# Refining a nanobody against a DUF1905 protein

The target is a DUF1905 domain-containing protein from an unclassified Cryobacterium.

Target sequence: MPRFTTNLLQNGNNVGIVIPDAVVAELGGGDAVEVTIVRDDEPREVEVPPTLALALAEDSDATAAWNRLSYSRRKEYARAIADAKGDDTRARRVGKTIADLRGVS

Starting nanobody, numbered sequentially rather than by an antibody scheme: QVQLQESGGGLVQAGGSLRLSCAVSGIAVSLAWNYWYRQAPGKQRELVAIIDKGGETAYADSAKGRFTISRDNTKNTVYLQMDNLKPEDTAVYYCNARRRGRQYWGQGTQVTVSS

In silico complex, binder last:
Amino acid sequence: MPRFTTNLLQNGNNVGIVIPDAVVAELGGGDAVEVTIVRDDEPREVEVPPTLALALAEDSDATAAWNRLSYSRRKEYARAIADAKGDDTRARRVGKTIADLRGVS
Amino acid sequence: QVQLQESGGGLVQAGGSLRLSCAVSGIAVSLAWNYWYRQAPGKQRELVAIIDKGGETAYADSAKGRFTISRDNTKNTVYLQMDNLKPEDTAVYYCNARRRGRQYWGQGTQVTVSS
């Protein structure tokens, strides 16, 4: 089942969407289709690497500070940990993140 | 409707092994973050193991080297293999799934490790 995200387009009193060419090719033009449309209201949630998630779960003060961060700040921390080139580097970045959150660095 | 059901708990002697299962319905385990927690009498619940959507895992220090989280997409089930069990592992074990900002909990399964 193909899925894509697009914007609603206004054309006078009508509203529509444009189906990408790749989706049309997959479905086969000319056939009847069932379309499901939902608002893209997915929560802005950062995917936290498991090592950071574990560290936060063990430190309630750090978790509270984490939840007060902006989306972009959480994403920066998570990305830095996900990009680590080895377990030692990842552990150091998790430790630095926790220290920053507790305001002790 | 999302439901999680743990099984595989029981009584085992120290040094033994158990494999916990968490049967999931209503969501695909491959699209969720999956967790195992445990809670011993009189203690706070603690996170034991995580597996993310991409299959990356992490373990609490008390579990490293002894416990393994995994999942089977064909059975839509998450597992916790527990080896070299110790009396301090005695607890109720809970599976948890997180998807789209929502968390879902199982009812728990008792694990008792005798000396």
């Amino acid at each position: 089942m193909p899925r894509f995200t697009t914007n609603l387009l206004q054309n006078g009193n009508n509203v529509g969407i444009v189906i990408p060419d790749a989706v049309v090719a997959e479905l086969g033009g000319g056939d009847a289709v069932e379309v499901t449309i939902v608002r893209d209201d997915e929560p802005r949630e950062v995917e936290v690497p498991p090592t950071l998630a574990l560290a936060l779960a063990e430190d309630s003060d750090a978790t509270a500070a984490w939840n007060r961060l902006s989306y972009s700040r959480r994403k920066e921390y998570a990305r830095a940990i996900a990009d680590a080139k080895g377990d030692d580097t990842r552990a150091r970045r998790v430790g630095k993140t926790i220290a920053d959150l507790r305001g002790v660095s | 409707q999302v439901q999680l059901q743990e099984s595989g708990g029981g009584l085992v002697q120290a040094g033994g092994s158990l494999r916990l299962s968490c049967a999931v319905s209503g969501i695909a385990v491959s699209l969720a973050w999956n967790y195992w927690y445990r809670q011993a009498p009189g203690k706070q619940r603690e996170l034991v193991a995580i597996i993310d959507k991409g299959g990356e895992t992490a373990y609490a220090d008390s579990a490293k080297g002894r416990f393994t989280i995994s999942r089977d997409n064909t059975k839509n089930t998450v597992y916790l293999q527990m080896d070299n069990l110790k009396p301090e592992d005695t607890a109720v074990y809970y599976c948890n799934a997180r998807r789209r900002g929502r968390q879902y909990w199982g009812q728990g399964t008792q694990v008792t490790v005798s000396s």

All structures and outcomes here are computed predictions, untested by experiment.

## CDR1 and CDR2

The first mutant changes binder Trp33 to Val and Tyr59 to Leu. The starting nanobody has no reliable placement on the target, so neither old residue can be assigned a partner. The pair is computed to be favorable and is carried forward. Leu59 grazes target Leu54, while Val33 has no consistent contact. Removing bulky rings may let the surfaces meet, but these sparse contacts do not explain the gain.

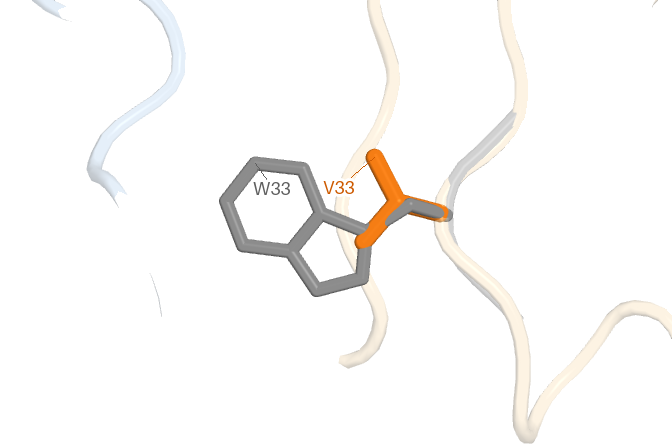
Binder Trp33 to Val, with the old side chain gray and the new one orange; target residues, blue in close-ups, are too distant to be drawn here. Each close-up shows one of several predicted models, with close polar atoms joined by dashes; the text goes by what most predictions agree on, which may be fewer bonds.

## CDR3 and the acidic loop

Binder Arg100 to Ser and Gly101 to Leu alter residues that form, respectively, a salt bridge with target Asp40 and a backbone hydrogen bond to target Glu45. Against the best design so far, this is computed to be unfavorable. The nanobody shifts, with Ser100 brushing Glu45 and Leu101 resting against it. Binder Arg99 also loses its bridge to Asp40, and binder Asp61 approaches target Glu58, so poorer charge matching is a likely cause.

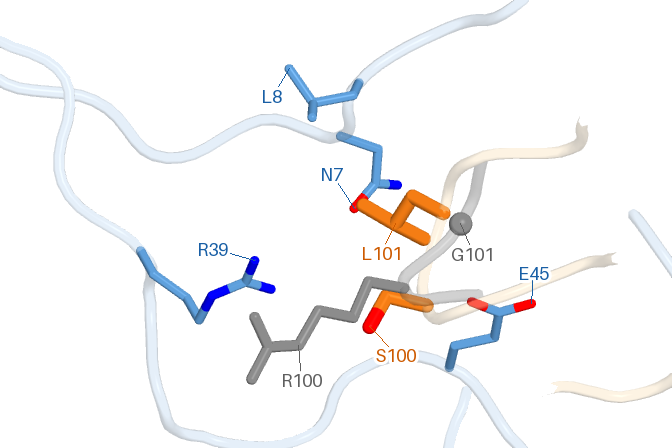
Binder Arg100 to Ser and Gly101 to Leu, with target Asn7, Leu8, Arg39 and Glu45.

The next mutant combines binder Arg98 to Tyr with Arg100 to Glu. These arginines pair with target Glu45 and Asp40, respectively. The result is computed to be unfavorable, and no dependable binding position remains. Removing positive charges and adding a negative one probably suits this acidic loop poorly.

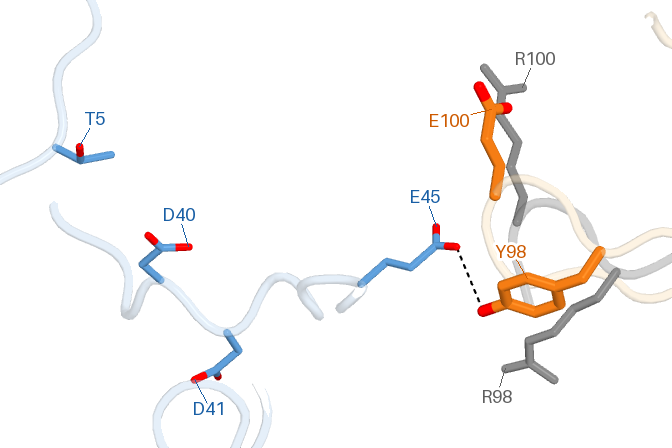
Binder Arg98 to Tyr and Arg100 to Glu, with target Thr5, Asp40, Asp41 and Glu45.

## CDR2 at the target helix, and CDR3

Binder Ile50 lies against target Pro50, Ala53 and Leu54, while binder Arg99 bridges to target Asp40. Changing Ile50 to Phe and Arg99 to Ala is computed to be strongly unfavorable. The nanobody can no longer be placed reliably. The ring may crowd the helix, though its effect cannot be separated from that of the lost charge.

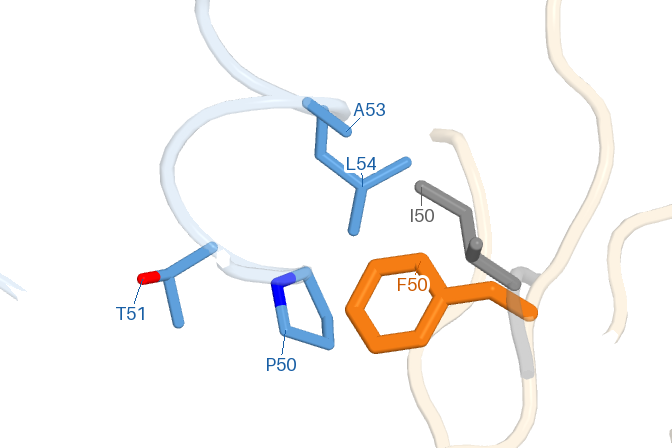
Binder Ile50 to Phe, with target Pro50, Thr51, Ala53 and Leu54.

Binder Ile50 to Val, made alone, trims a carbon from the side chain facing that same patch. It is computed to be favorable and joins the best design so far. Val50 now packs only against target Pro50. A compact hydrophobic group may let the surrounding surfaces settle more comfortably, even though it touches less itself.

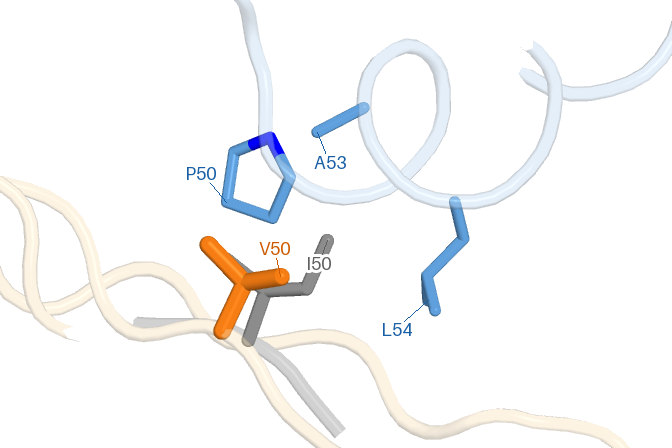
Binder Ile50 to Val, with target Pro50, Ala53 and Leu54.

## Around target Glu42, Glu45 and Glu47

Binder Arg102 leans on target Glu42 and forms a salt bridge with it. Mutating Arg102 to Leu is computed to be about neutral, so arginine stays. Leucine finds no lasting partner, suggesting that the bridge adds little, as is common for charge pairs exposed to water.

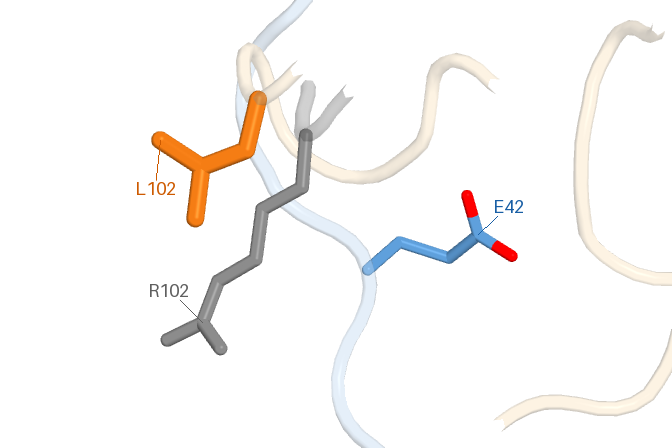
Binder Arg102 to Leu, with target Glu42.

Binder Lys53 to Asn comes with Gly101 to Pro. Lys53 lies along target Glu47 and makes a backbone hydrogen bond to it, as Gly101 does to target Glu45. The combination is computed to be highly unfavorable. Neither new residue holds a contact, and the nanobody moves. Binder Val33 loses the packing it had acquired against Glu47, binder Asp61 nears target Glu58, and binder Arg100 bonds to the Glu45 backbone. Proline lacks an amide hydrogen and restricts loop shape, which could contribute, but Asn53 may share responsibility.

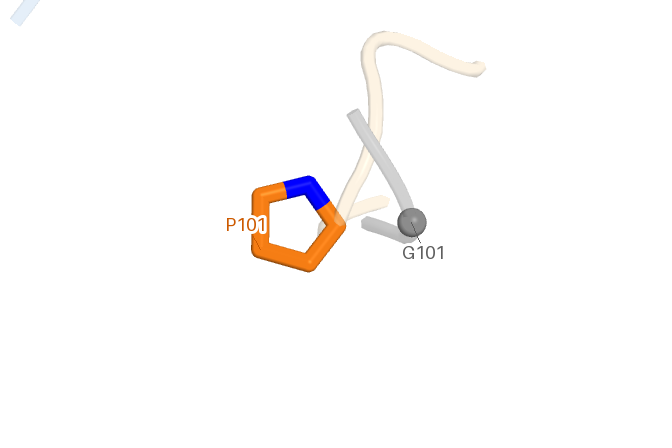
Binder Gly101 to Pro, with no target residue near enough to draw.

## The target's N-terminal segment, helix and acidic loop

Binder Gly26 skims target Phe4 and Thr5, and binder Ala58 nestles against target Pro50, Thr51 and Leu54. Together, Gly26 to Leu and Ala58 to Lys are computed to be strongly unfavorable, leaving the binding position uncertain. A long, charged lysine may fit the largely nonpolar helix badly, or CDR1 may need glycine's flexibility.

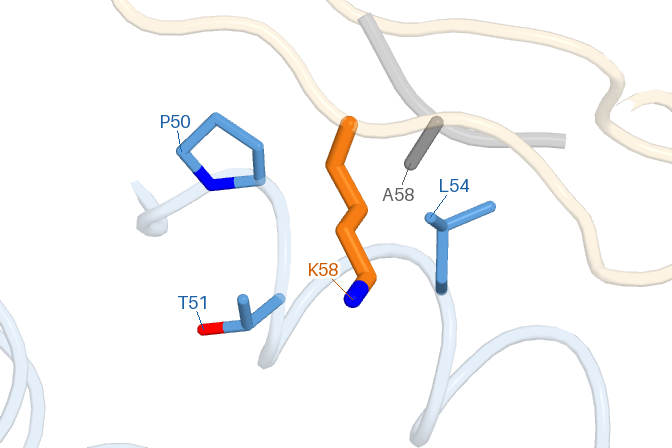
Binder Ala58 to Lys, with target Pro50, Thr51 and Leu54.

Binder Arg98 to Tyr and Arg99 to Thr replace salt-bridge partners of target Glu45 and Asp40, respectively. This mutant is computed to be unfavorable. In a shifted complex, Tyr98 hydrogen-bonds to Glu45, Thr99 has no regular partner, and binder Asp52 presses against target Glu47. A neutral hydrogen bond may be a poor substitute for charge pairing on so acidic a surface.

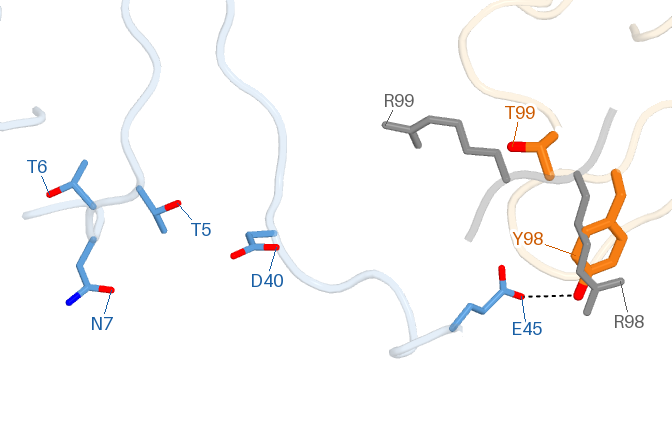
Binder Arg98 to Tyr and Arg99 to Thr, with target Thr5, Thr6, Asn7, Asp40 and Glu45.

Binder Ala28 only just reaches target Thr5. For Ala28 to Val, the computed outcome is essentially unchanged, and alanine is retained. Valine makes no persistent contact, consistent with a position at the rim of the interface.

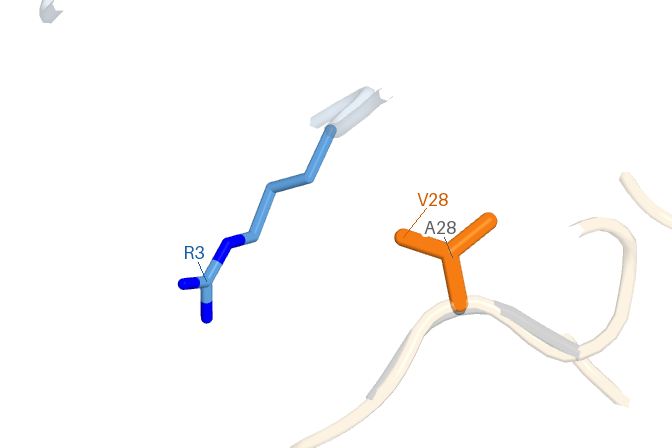
Binder Ala28 to Val, with target Arg3.

Binder Tyr35 lightly touches target Ala53, while binder Arg98 both packs and pairs with target Glu45. A mutant carrying Tyr35 to Arg and Arg98 to Phe is computed to be very unfavorable, with no well-defined complex. Net charge is unchanged, so the location of the charge may matter, though either mutation could account for the loss.

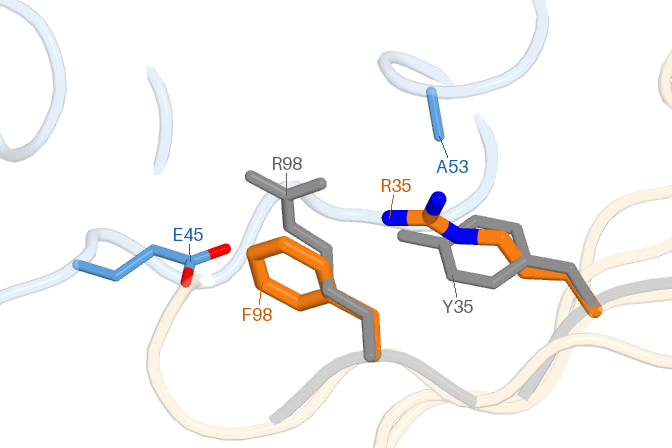
Binder Tyr35 to Arg and Arg98 to Phe, overlaid on the earlier complex with target Glu45 and Ala53.

Binder Arg99 to Met and Gly101 to Leu change the residues that bridge to target Asp40 and hydrogen-bond to target Glu45. The pair is computed to be unfavorable. Met99 meets target Asn7, and Leu101 keeps the backbone bond while packing against target Pro43 and Glu45. The nanobody also shifts, so the added packing may come at the expense of overall fit.

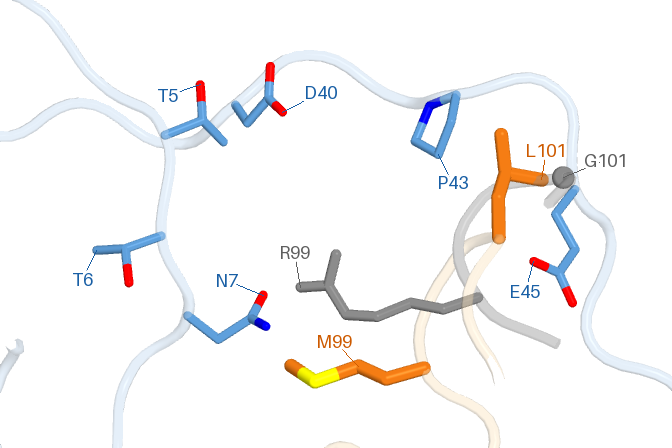
Binder Arg99 to Met and Gly101 to Leu, with target residues including Asn7, Asp40, Pro43 and Glu45.

## CDR2 beside target Glu47 and Pro50

Binder Lys53 to Arg exchanges one basic residue for another where the binder packs against target Glu47 and makes a backbone hydrogen bond to it. The swap is computed to be roughly neutral and is not kept. Arginine preserves both interactions and adds a salt bridge to Glu47, whose benefit may be offset by the cost of shedding water.

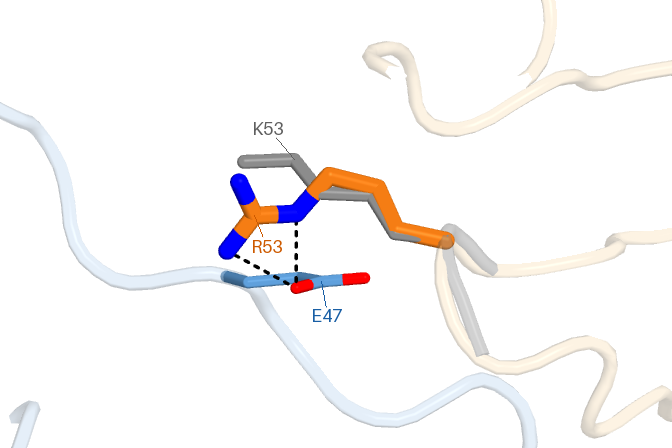
Binder Lys53 to Arg, with target Glu47.

Binder Asp52 touches target Pro50 but sits near the like charge of target Glu47, and binder Arg99 pairs with target Asp40. Changing Asp52 to Ala and Arg99 to Thr is computed to be favorable, and both enter the best design so far. Ala52 retains the Pro50 contact, Thr99 grazes target Glu45, and binder Ala58 loses its packing against target Leu54. Relief of charge repulsion is a plausible reason, although neither mutation is tested alone. Since Thr99 is tolerated here, its earlier pairing with Tyr98 more likely suffered from the change at binder position 98.

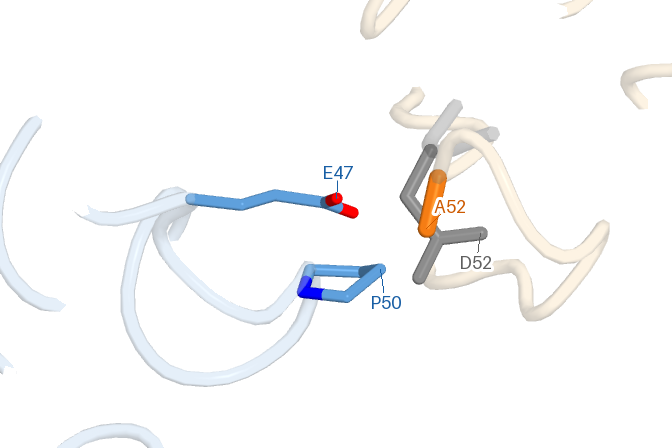
Binder Asp52 to Ala, with target Glu47 and Pro50.

Binder Ala58 rests on target Pro50 and Thr51, whereas binder Gln103 has no stable partner. Ala58 to Gly with Gln103 to Ser is computed to make little difference, and neither is adopted. Gly58 skims target Pro50 and Leu54, and Ser103 remains unengaged. Binder Arg98 gains packing against target Glu45, binder Arg100 loses it against target Glu42, and binder Asp61 nears target Glu58. These changes may roughly cancel.

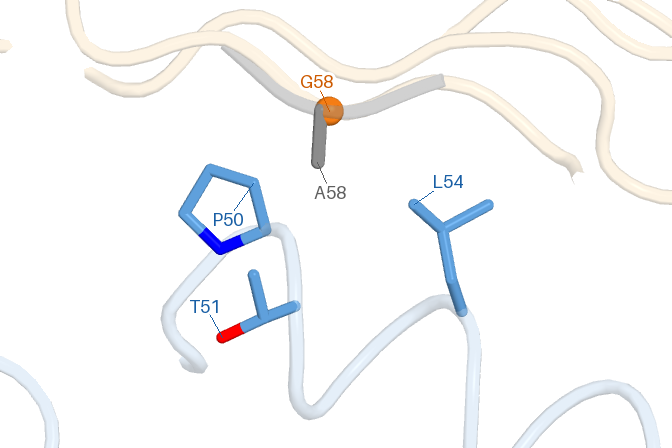
Binder Ala58 to Gly, with target Pro50, Thr51 and Leu54.

## CDR1 and CDR2, from target Thr5 to the helix

Binder Ala28 to Phe and Val50 to Met enlarge a residue brushing target Thr5 and another seated on target Pro50. The outcome is computed to be strongly unfavorable, and the nanobody has no trustworthy placement. Crowding at binder position 50 would fit the earlier valine and phenylalanine results, but the new ring at position 28 could also interfere.

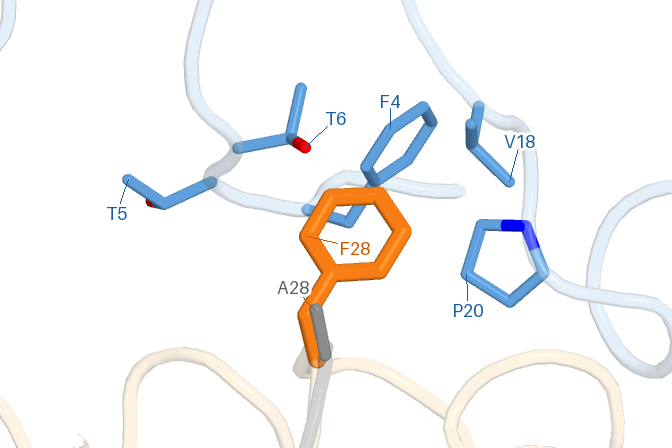
Binder Ala28 to Phe, overlaid on the earlier complex with target Phe4, Thr5, Thr6, Val18 and Pro20.

Binder Leu31 lies against target Thr5 and Thr6. Leu31 to Lys is computed to be about neutral, and leucine remains. Lysine maintains no contact, so this packing appears dispensable.

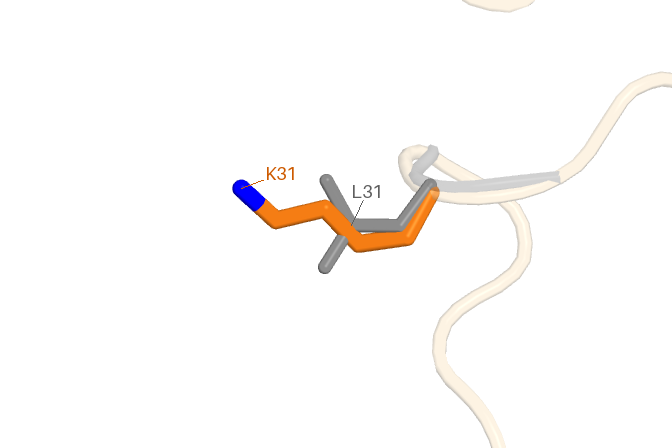
Binder Leu31 to Lys, with no target residue close enough to show.

Binder Ala28 to Thr and Thr57 to Pro affect glancing contacts with target Thr5 and Pro50, respectively. The mutant is computed to be on a par with the best design so far and is set aside. Thr28 brushes target Arg3, and Pro57 still just reaches Pro50. Both sites probably contribute little directly.

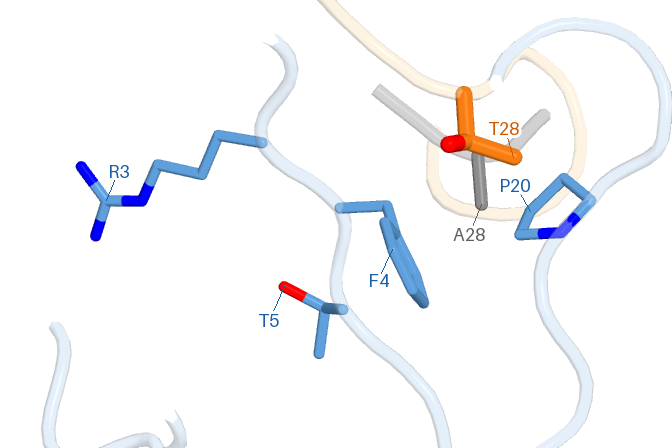
Binder Ala28 to Thr, with target Arg3, Phe4, Thr5 and Pro20.

Binder Tyr35 sits at the edge of target Ala53, and binder Ala52 packs against target Pro50. Combining Tyr35 to Trp with Ala52 to Lys is computed to be highly unfavorable. No reliable complex emerges. Although lysine could in principle pair with target Glu47, one or both larger side chains may lack room beside the helix.

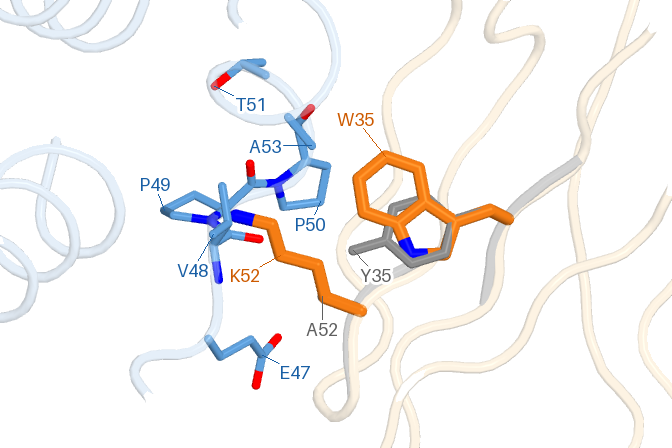
Binder Tyr35 to Trp and Ala52 to Lys, overlaid on the earlier complex with target residues including Glu47, Pro50 and Ala53.

## The interface as a whole

The best design overall carries Trp33 to Val, Ile50 to Val, Asp52 to Ala, Tyr59 to Leu and Arg99 to Thr. It is computed to be far more favorable than the start, with moderate confidence in its predicted interface.

Final sequence: QVQLQESGGGLVQAGGSLRLSCAVSGIAVSLAVNYWYRQAPGKQRELVAVIAKGGETALADSAKGRFTISRDNTKNTVYLQMDNLKPEDTAVYYCNARTRGRQYWGQGTQVTVSS

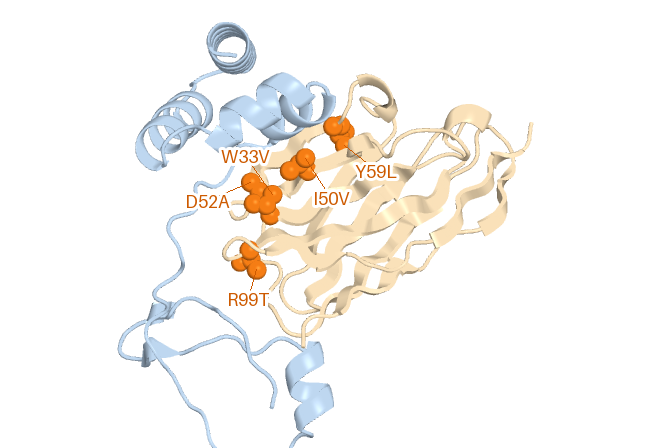
The final complex, with the target pale blue, the binder pale orange and side chains that differ from the start as orange spheres.

Against the target helix, the predictions favor compact, nonpolar side chains. Binder Val50, Ala52 and Ala58 gather around target Pro50, while binder framework residue Leu47, never varied, covers target Ala53, Leu54 and Ala57. Only Val50 has a benefit isolated by a single mutation.

Along the acidic loop, they favor well-placed positive charge and backbone hydrogen bonds. Binder Arg98 pairs with target Glu45, and binder Arg100 pairs with target Asp40 while touching target Glu42. Binder Gly101 and Lys53 make backbone bonds to target Glu45 and Glu47, with binder Val33 also packing against the latter. Salt bridges from binder positions 53, 99 and 102 appear optional, and positions 28, 31 and 57 tolerate some variation without gain.

The predictions argue against replacing binder Arg98, Arg100 or Gly101, facing the acidic loop with acidic side chains, and putting larger or charged residues at binder positions 35, 50, 52 and 58. These cautions rest on paired mutations, so they are firmer as a pattern than at any single site.